User: The target is bacterial small ribosomal subunit protein uS9.

Target sequence: MTPPLVQATGRRKRAVARVRVRPGQGRVTINGRQIEDYFPSPAHRSHATEALSVTDTGSLYDVDATISGGGLTGQAGALRLGIARSLESLDADSREKLKRAGLLTRDPRKKESKKYGLKKARKAPQYSKR

Starting binder: DKALKKIMRKLRRLLKRFLRFMREENKKNGGLSEEELKEAYREFKDFAYKMFRRFLKKKGLKPDEKNEKEFRRFMREFRKEFREFVRELKKQ

Predicted starting complex, target first:
Amino acid sequence: MTPPLVQATGRRKRAVARVRVRPGQGRVTINGRQIEDYFPSPAHRSHATEALSVTDTGSLYDVDATISGGGLTGQAGALRLGIARSLESLDADSREKLKRAGLLTRDPRKKESKKYGLKKARKAPQYSKR
Amino acid sequence: DKALKKIMRKLRRLLKRFLRFMREENKKNGGLSEEELKEAYREFKDFAYKMFRRFLKKKGLKPDEKNEKEFRRFMREFRKEFREFVRELKKQ
Repeated sequence: MTPPLVQATGRRKRAVARVRVRPGQGRVTINGRQIEDYFPSPAHRSHATEALSVTDTGSLYDVDATISGGGLTGQAGALRLGIARSLESLDADSREKLKRAGLLTRDPRKKESKKYGLKKARKAPQYSKR
Repeated sequence: DKALKKIMRKLRRLLKRFLRFMREENKKNGGLSEEELKEAYREFKDFAYKMFRRFLKKKGLKPDEKNEKEFRRFMREFRKEFREFVRELKKQ
């Protein structure tokens, strides 16, 4: 039995996903079932595993998740956040890609920080001088 | 050169996580068997090489002789650390 490298929790509405990411070959198991069985809809599967696509790590990890509560759409969202948090923890270099895709928060209203010195509406983030 | 050192540092962080979780699993399950330890070692070895190749690719580097030599050095260190870890578990 190979231990996980990280464990994280994702939530969406009433759904809660406890996610463990371990070295593997790209299998995603949910409540003991393969993701294709648990989420028959390709849209739910694609949504739930987007973090693996964004970071191009889908063939490097296995994901074991325990999900409870909510419906399938909410559960896919919970899993999505749990996977993203796990990947951020494993590789800080992935954080930027995950943040840009809105994968690290339920409410991705702010994908860009302040960009302007005097008037920071749309320009590059305020981090420039540091 | 600098990119390779960053890559190797990332691999070492993954190794530390692996060993940390191995300790946690050993506590929960009344001890990991030798077969479980060997299986985990093999799986992490394969994973580490995949991650090495991936990190090289992301930096535009190829798995040439020089880069592969650094990975083999990492694997020697990993093997040593894992043996010491197993010894510590058996002394419990």

All structures and outcomes here are computed predictions, untested by experiment.

In the first trial, would changing the binder's arginine 17 to aspartate and phenylalanine 21 to asparagine improve our hit?

Advisor: No, a large predicted setback. In helix 1, Arg17 hydrogen-bonds to target Ser89 and rests against Leu90, while Phe21 covers target Pro4, Leu5 and Val6. The variant has no reliable pose, perhaps because short polar side chains cannot span these contacts. The starting binder remains the incumbent, our best so far.

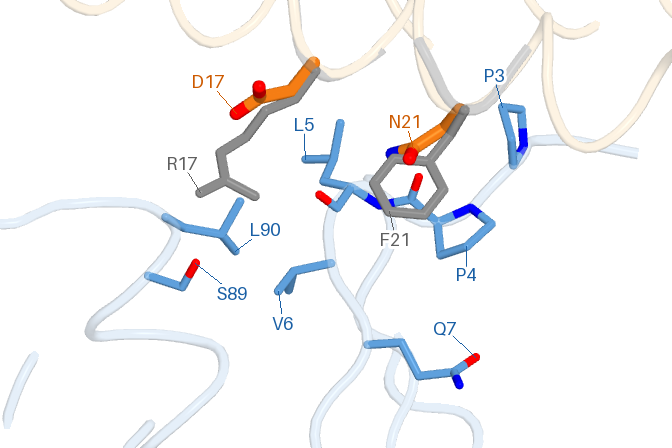
Arginine 17 to aspartate and phenylalanine 21 to asparagine, overlaid on the earlier pose near target Pro4 to Val6, Ser89 and Leu90, with old side chains gray, new ones orange and target residues blue. The close-ups each come from a single predicted structure, whose polar contacts are dashed; the text goes by what most predictions agree on, which may be fewer bonds.

User: With lysine 50 to valine and methionine 51 to glycine, does it bind more tightly?

Advisor: No, far less tightly, as modelled. Both original helix 2 residues lie against target Leu60, and the variant cannot be placed with confidence. Shortening them probably uncovers that leucine, and glycine may loosen the helix.

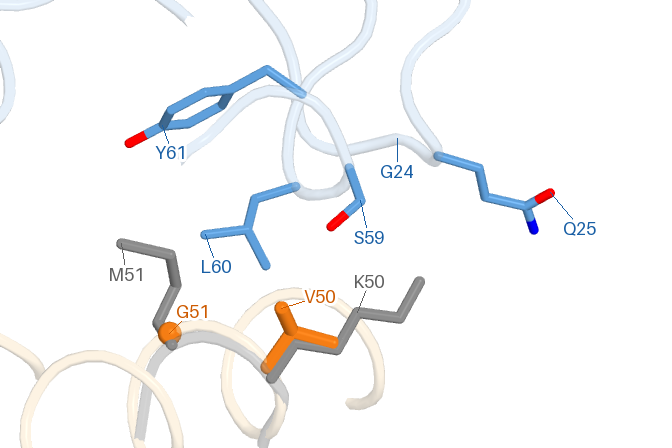
Lysine 50 to valine and methionine 51 to glycine, overlaid on the earlier pose near target Leu60 and Tyr61.

User: Does it bind better with glutamate 43 to alanine and lysine 50 to arginine?

Advisor: Yes, the prediction is better. Ala43 gives up a hydrogen bond to target Thr2 but still touches it. Arg50 keeps the contact with target Leu60 and adds hydrogen bonds to the backbone of Gly24 and Ser59. Arginine's several donors suit exposed loop carbonyls, though neither change is tested alone. This becomes the incumbent.

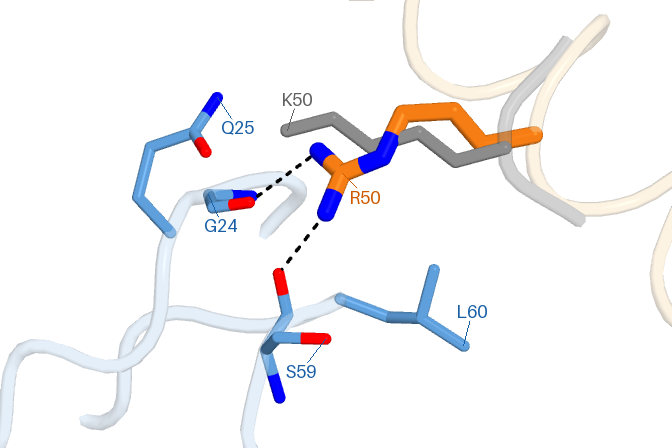
Lysine 50 to arginine, near target Gly24, Ser59 and Leu60.

User: Are arginine 54 to histidine and lysine 58 to valine favourable or unfavourable?

Advisor: Strongly favourable in the predictions. Arg54 hydrogen-bonds to the backbone of target Thr55 and Asp56, whereas His54 nestles against Asp56, Thr57 and Leu60. Val58 gives up a salt bridge to target Asp91 and has no lasting contact. Elsewhere, binder Lys57 pairs with target Asp56, Met51 reaches target Tyr61, and Lys10 settles against target Asp91. A compact ring may let helix 2 seat better, but the credit belongs to the pair, and both carry forward.

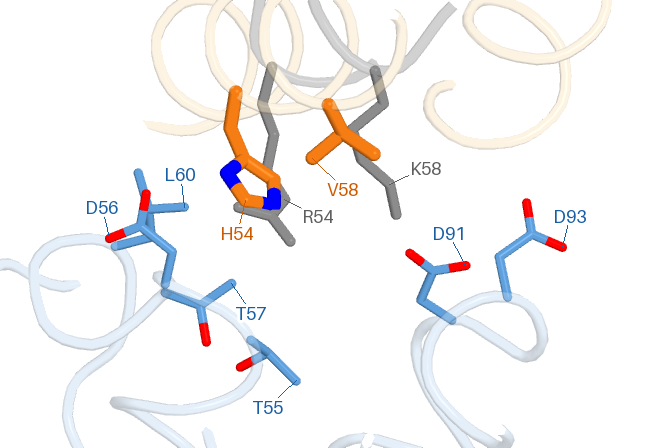
Arginine 54 to histidine and lysine 58 to valine, near target Asp56, Thr57, Leu60 and Asp91.

User: Briefly: glutamate 39 to alanine plus arginine 50 to tyrosine, and binding?

Advisor: They are predicted to impair it. Position 39 has no stable target contact either way. Tyr50 only grazes target Leu60 and loses arginine's bonds to the Gly24 and Ser59 backbone, the likelier cause. The incumbent stays.

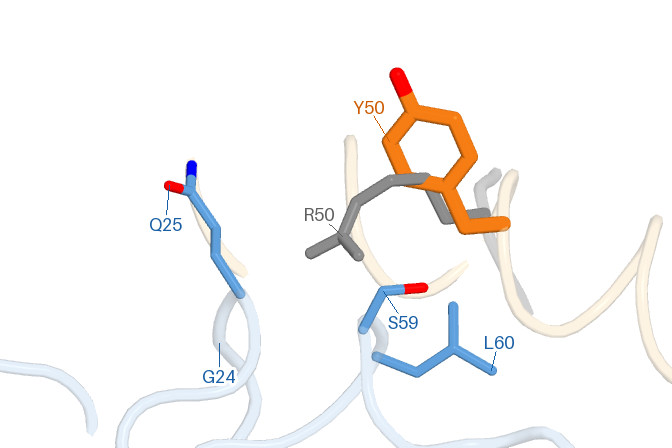
Arginine 50 to tyrosine, near target Gly24, Ser59 and Leu60.

User: Is the interaction likely to be reinforced by phenylalanine 18 to tyrosine?

Advisor: Yes, the prediction has it reinforced. Phe18 in helix 1 touches only target Pro3, while Tyr18 also reaches Leu5 and Pro23. Binder Glu25 and Ala40 close in on Pro3 too. Aromatic rings sit well against prolines, and with no new hydrogen bond apparent, the gain seems to come from broader packing. Tyr18 joins the incumbent.

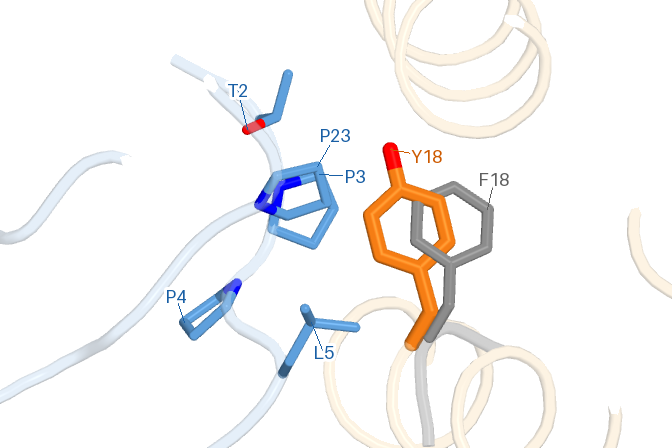
Phenylalanine 18 to tyrosine, near target Pro3, Leu5 and Pro23.

User: Would adopting lysine 6 to arginine and lysine 59 to tyrosine improve our hit?

Advisor: No, it's predicted to be a lateral move. Arg6 preserves the salt bridge to target Asp93, so either positive side chain seems to serve. Tyr59 turns a glancing contact with Asp93 into a hydrogen bond, but binder Lys10 stops packing there. Neither change is kept.

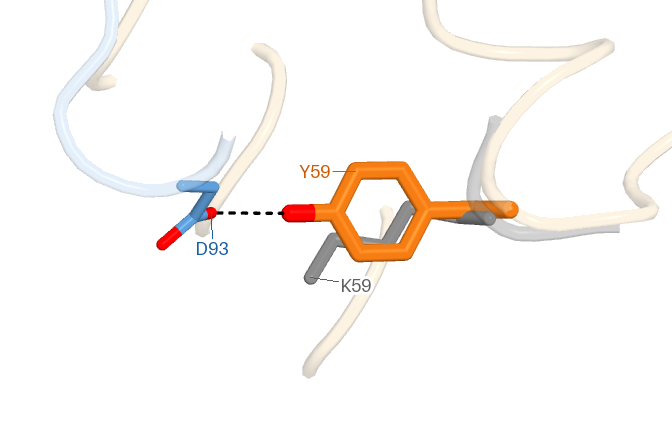
Lysine 59 to tyrosine, near target Asp93.

User: Does the phenylalanine 47 to leucine variant bind more tightly than the incumbent?

Advisor: No, it is expected to bind far less tightly. Phe47 in helix 2 lies against target Leu5, Pro23 and Tyr61. Leucine touches all three and Leu60 besides, but binder Arg17 slips off target Leu90, and Glu25 off target Pro3. The broad, flat ring probably fills this hydrophobic patch in a way that a smaller, branched side chain cannot.

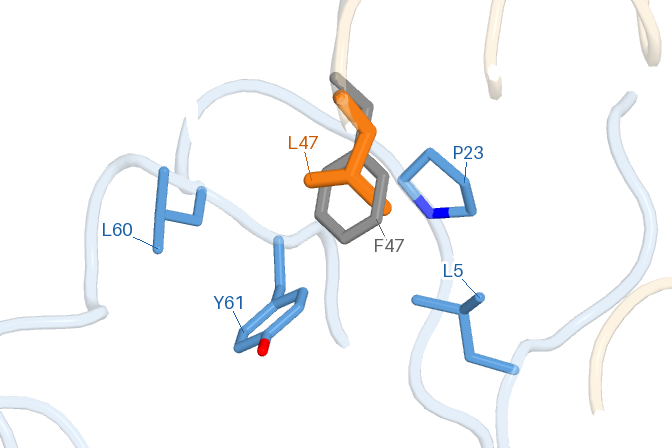
Phenylalanine 47 to leucine, near target Leu5, Pro23, Leu60 and Tyr61.

User: Is binding better with arginine 13 to methionine and arginine 17 to tryptophan?

Advisor: No, it is predicted to be worse. Neither residue at 13 holds a target contact. Trp17 leans on target Ser89 and Leu90 but loses arginine's hydrogen bonds to Ser89 and its contact with Leu5, and binder Glu25 leaves target Pro3. Bulk seems a poor substitute for a flexible hydrogen-bond donor here.

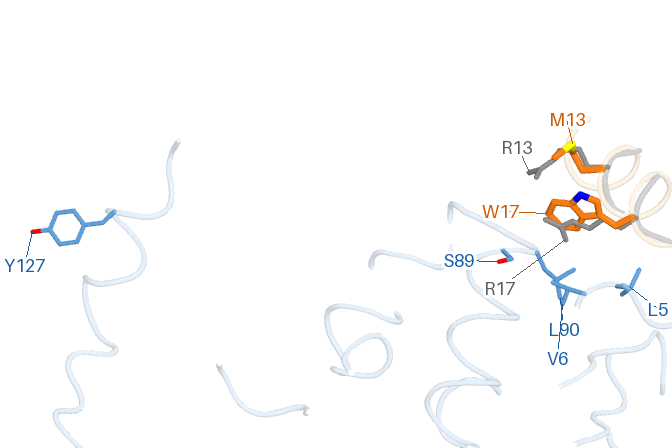
Arginine 13 to methionine and arginine 17 to tryptophan, near target Leu5, Ser89 and Leu90.

User: Are phenylalanine 21 to asparagine and phenylalanine 85 to valine favourable?

Advisor: They look neutral in the predictions, so the incumbent stands. Phe21 spans target Pro4 to Gln7, while Asn21 touches Pro4 and hydrogen-bonds to the Pro4 and Leu5 backbone, apparently a fair exchange. Position 85, in helix 3, makes no lasting target contact. Binder Met51 loses target Tyr61, while Leu14, Glu25 and Phe47 gain packing. This points to Asp17 as the main trouble in the first trial, although the surrounding sequence differs.

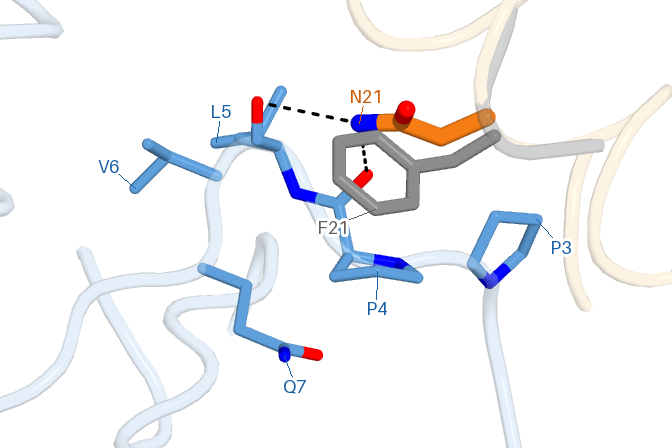
Phenylalanine 21 to asparagine, near target Pro4, Leu5, Val6 and Gln7.

User: Briefly: arginine 17 to lysine with phenylalanine 47 to leucine?

Advisor: They sharply impair predicted binding. Lys17 keeps only the bond to the target's Ser89 backbone, Leu47 misses target Tyr61, and binder Lys10, Phe21 and Glu25 each lose some packing. Leu47 is already very costly alone, so lysine's share is unclear.

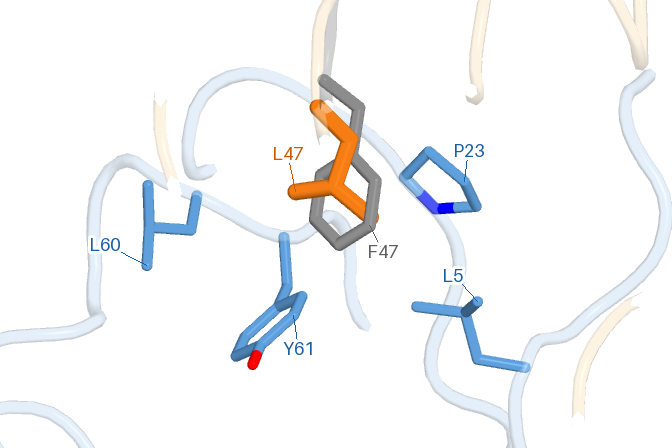
Phenylalanine 47 to leucine, near target Leu5, Pro23, Leu60 and Tyr61.

User: Is lysine 59 to isoleucine likely to reinforce the interaction?

Advisor: No, predicted binding is left as is. Lys59 in helix 2 merely brushes target Asp93, and isoleucine makes no lasting contact, so there seems little to lose.

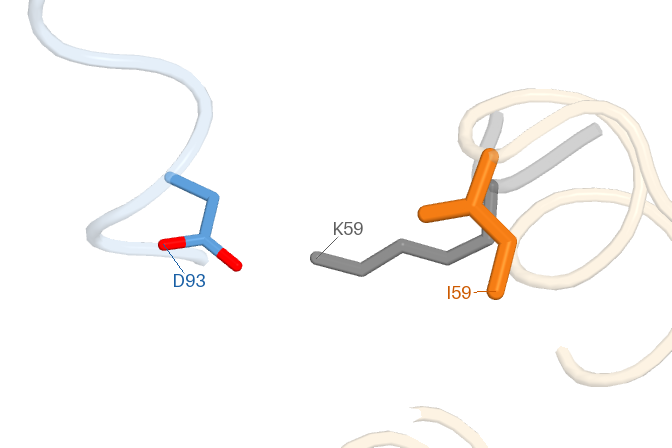
Lysine 59 to isoleucine, near target Asp93.

User: Would aspartate 1 to asparagine and asparagine 29 to lysine improve on the incumbent?

Advisor: No, a sideways step in the predictions. Both positions sit in binder loops and have no stable hold on the target before or after.

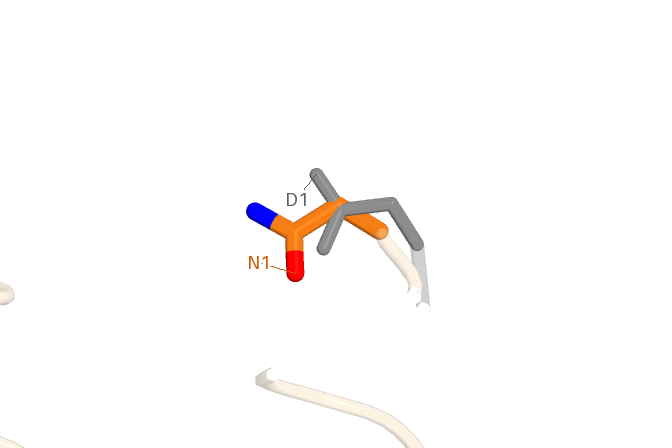
Aspartate 1 to asparagine, with no target residue close enough to draw.

User: Does phenylalanine 55 to isoleucine make binding tighter?

Advisor: No, it is modelled as about equally tight. Phe55 in helix 2 only skims target Asp91, and isoleucine loses that touch. Binder Phe47 gains target Leu60, while Lys10 and Glu25 shed some packing, with no evident net effect.

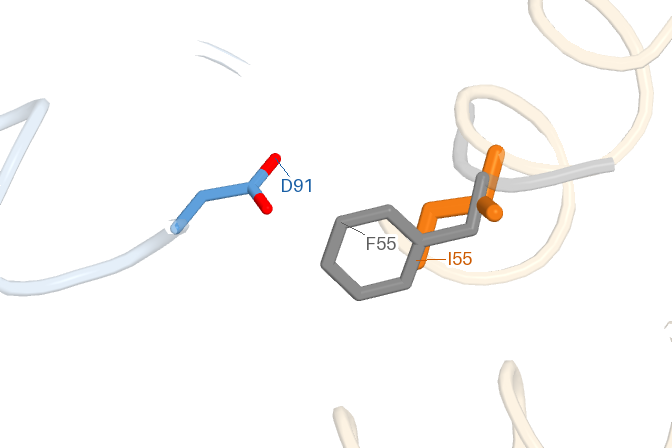
Phenylalanine 55 to isoleucine, near target Asp91.

User: Does it bind better with leucine 14 to serine and arginine 50 to threonine?

Advisor: No, the prediction is far worse, with no dependable pose. Leu14 in helix 1 lightly touches target Leu5 and Leu90, and Arg50 bonds to the target's Gly24 and Ser59 backbone. Threonine is probably too short for that, and serine may weaken the binder's hydrophobic packing. Either could be responsible.

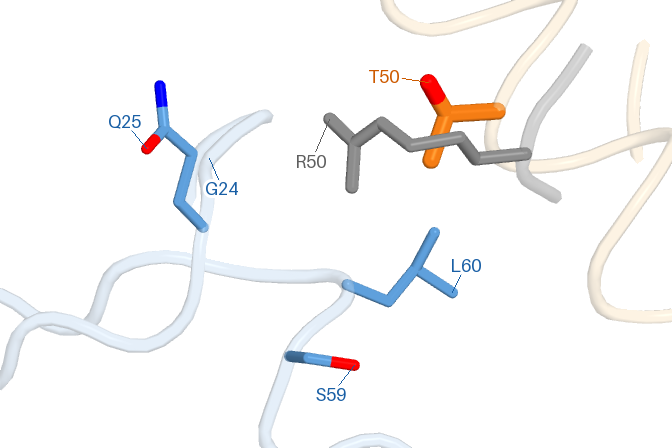
Arginine 50 to threonine, overlaid on the earlier pose near target Gly24, Ser59 and Leu60.

User: Is arginine 13 to tyrosine favourable or unfavourable?

Advisor: Neither; it is computed to be neutral. Arg13 has no steady partner, whereas Tyr13 bonds to the target's Ser89 backbone and rests on Leu90. Binder Arg17 loses those same contacts, so tyrosine seems mostly to take over its neighbour's work. Arg13 stays.

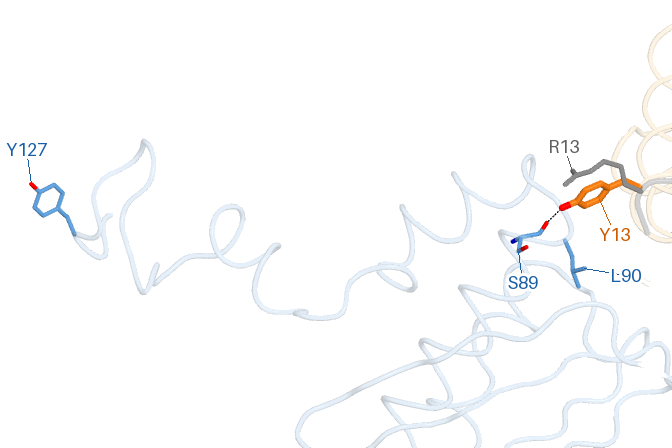
Arginine 13 to tyrosine, near target Ser89 and Leu90.

User: Briefly: methionine 22 to isoleucine and binding?

Advisor: No predicted effect. Either hydrophobic side chain covers target Pro3 from helix 1. Binder Leu14 picks up target Leu90 as Glu25 lets go of Pro3.

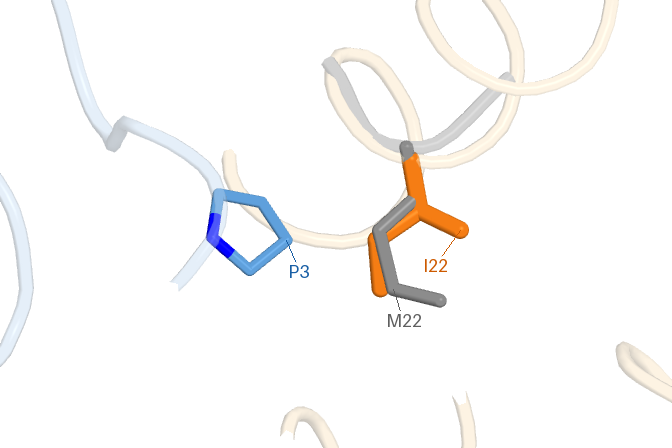
Methionine 22 to isoleucine, near target Pro3.

User: Is the interaction likely to be reinforced by glutamate 25 to aspartate?

Advisor: No, it is expected to stay much as it is. Glu25 in helix 1 rests on target Pro3, and the shorter aspartate only grazes Pro3 and Pro4, which suggests this contact matters little.

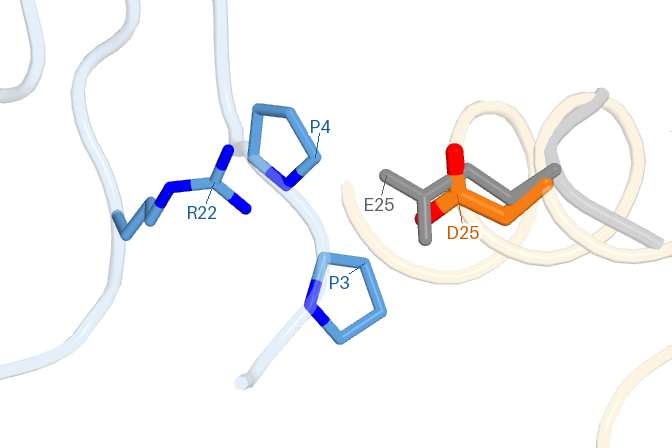
Glutamate 25 to aspartate, near target Pro3 and Pro4.

User: Would glutamate 25 to methionine with arginine 53 to leucine improve our hit?

Advisor: No, the predicted move is lateral. Met25 lies on target Pro3 as glutamate does, so the charge appears dispensable. Position 53 in helix 2 has no lasting target contact either way.

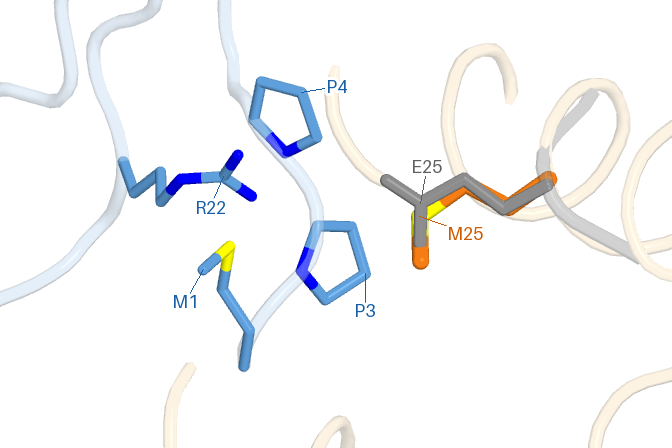
Glutamate 25 to methionine, near target Pro3, Pro4 and Arg22.

User: Which design comes out best, and what does this target want?

Advisor: The best is the incumbent carrying Tyr18, Ala43, Arg50, His54 and Val58. It has a confidently modelled interface and is predicted to bind far better than the start.

Final binder: DKALKKIMRKLRRLLKRYLRFMREENKKNGGLSEEELKEAYRAFKDFAYRMFRHFLKVKGLKPDEKNEKEFRRFMREFRKEFREFVRELKKQ

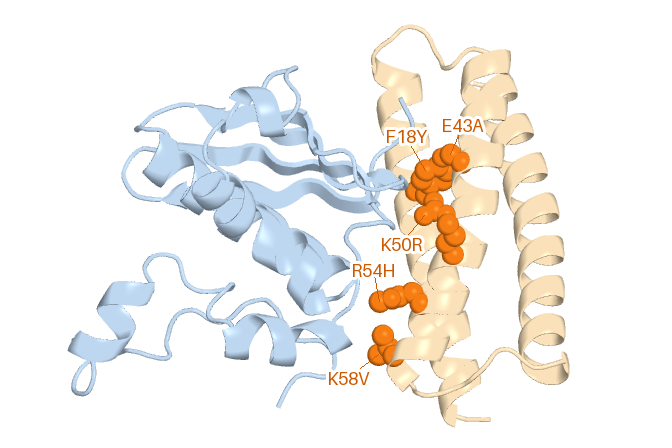
The final complex, with the target pale blue, the binder pale orange and side chains that differ from the start as orange spheres.

The predictions favour aromatic cover for the target's Pro3, Leu5, Pro23 and Tyr61, with tyrosine at binder position 18 and phenylalanine at 47. They favour arginine at 17 for target Ser89, and at 50 for the backbone of target Gly24 and Ser59, although changes at these positions always come paired with another. Binder Met51 and His54, the latter introduced with Val58, cover the area around target Leu60. Positive side chains at 6, 10 and 57 meet the target's Asp93, Asp91 and Asp56.

Binder position 21 appears to accept either a ring or a backbone-bonding amide, while 13, 22, 25, 55 and 59 tolerate the substitutions tried without gain. The predictions argue against leucine at 47, against variants with short side chains at 17, 50 or 51, and against those that trade Arg17 or Arg50 for an aromatic ring.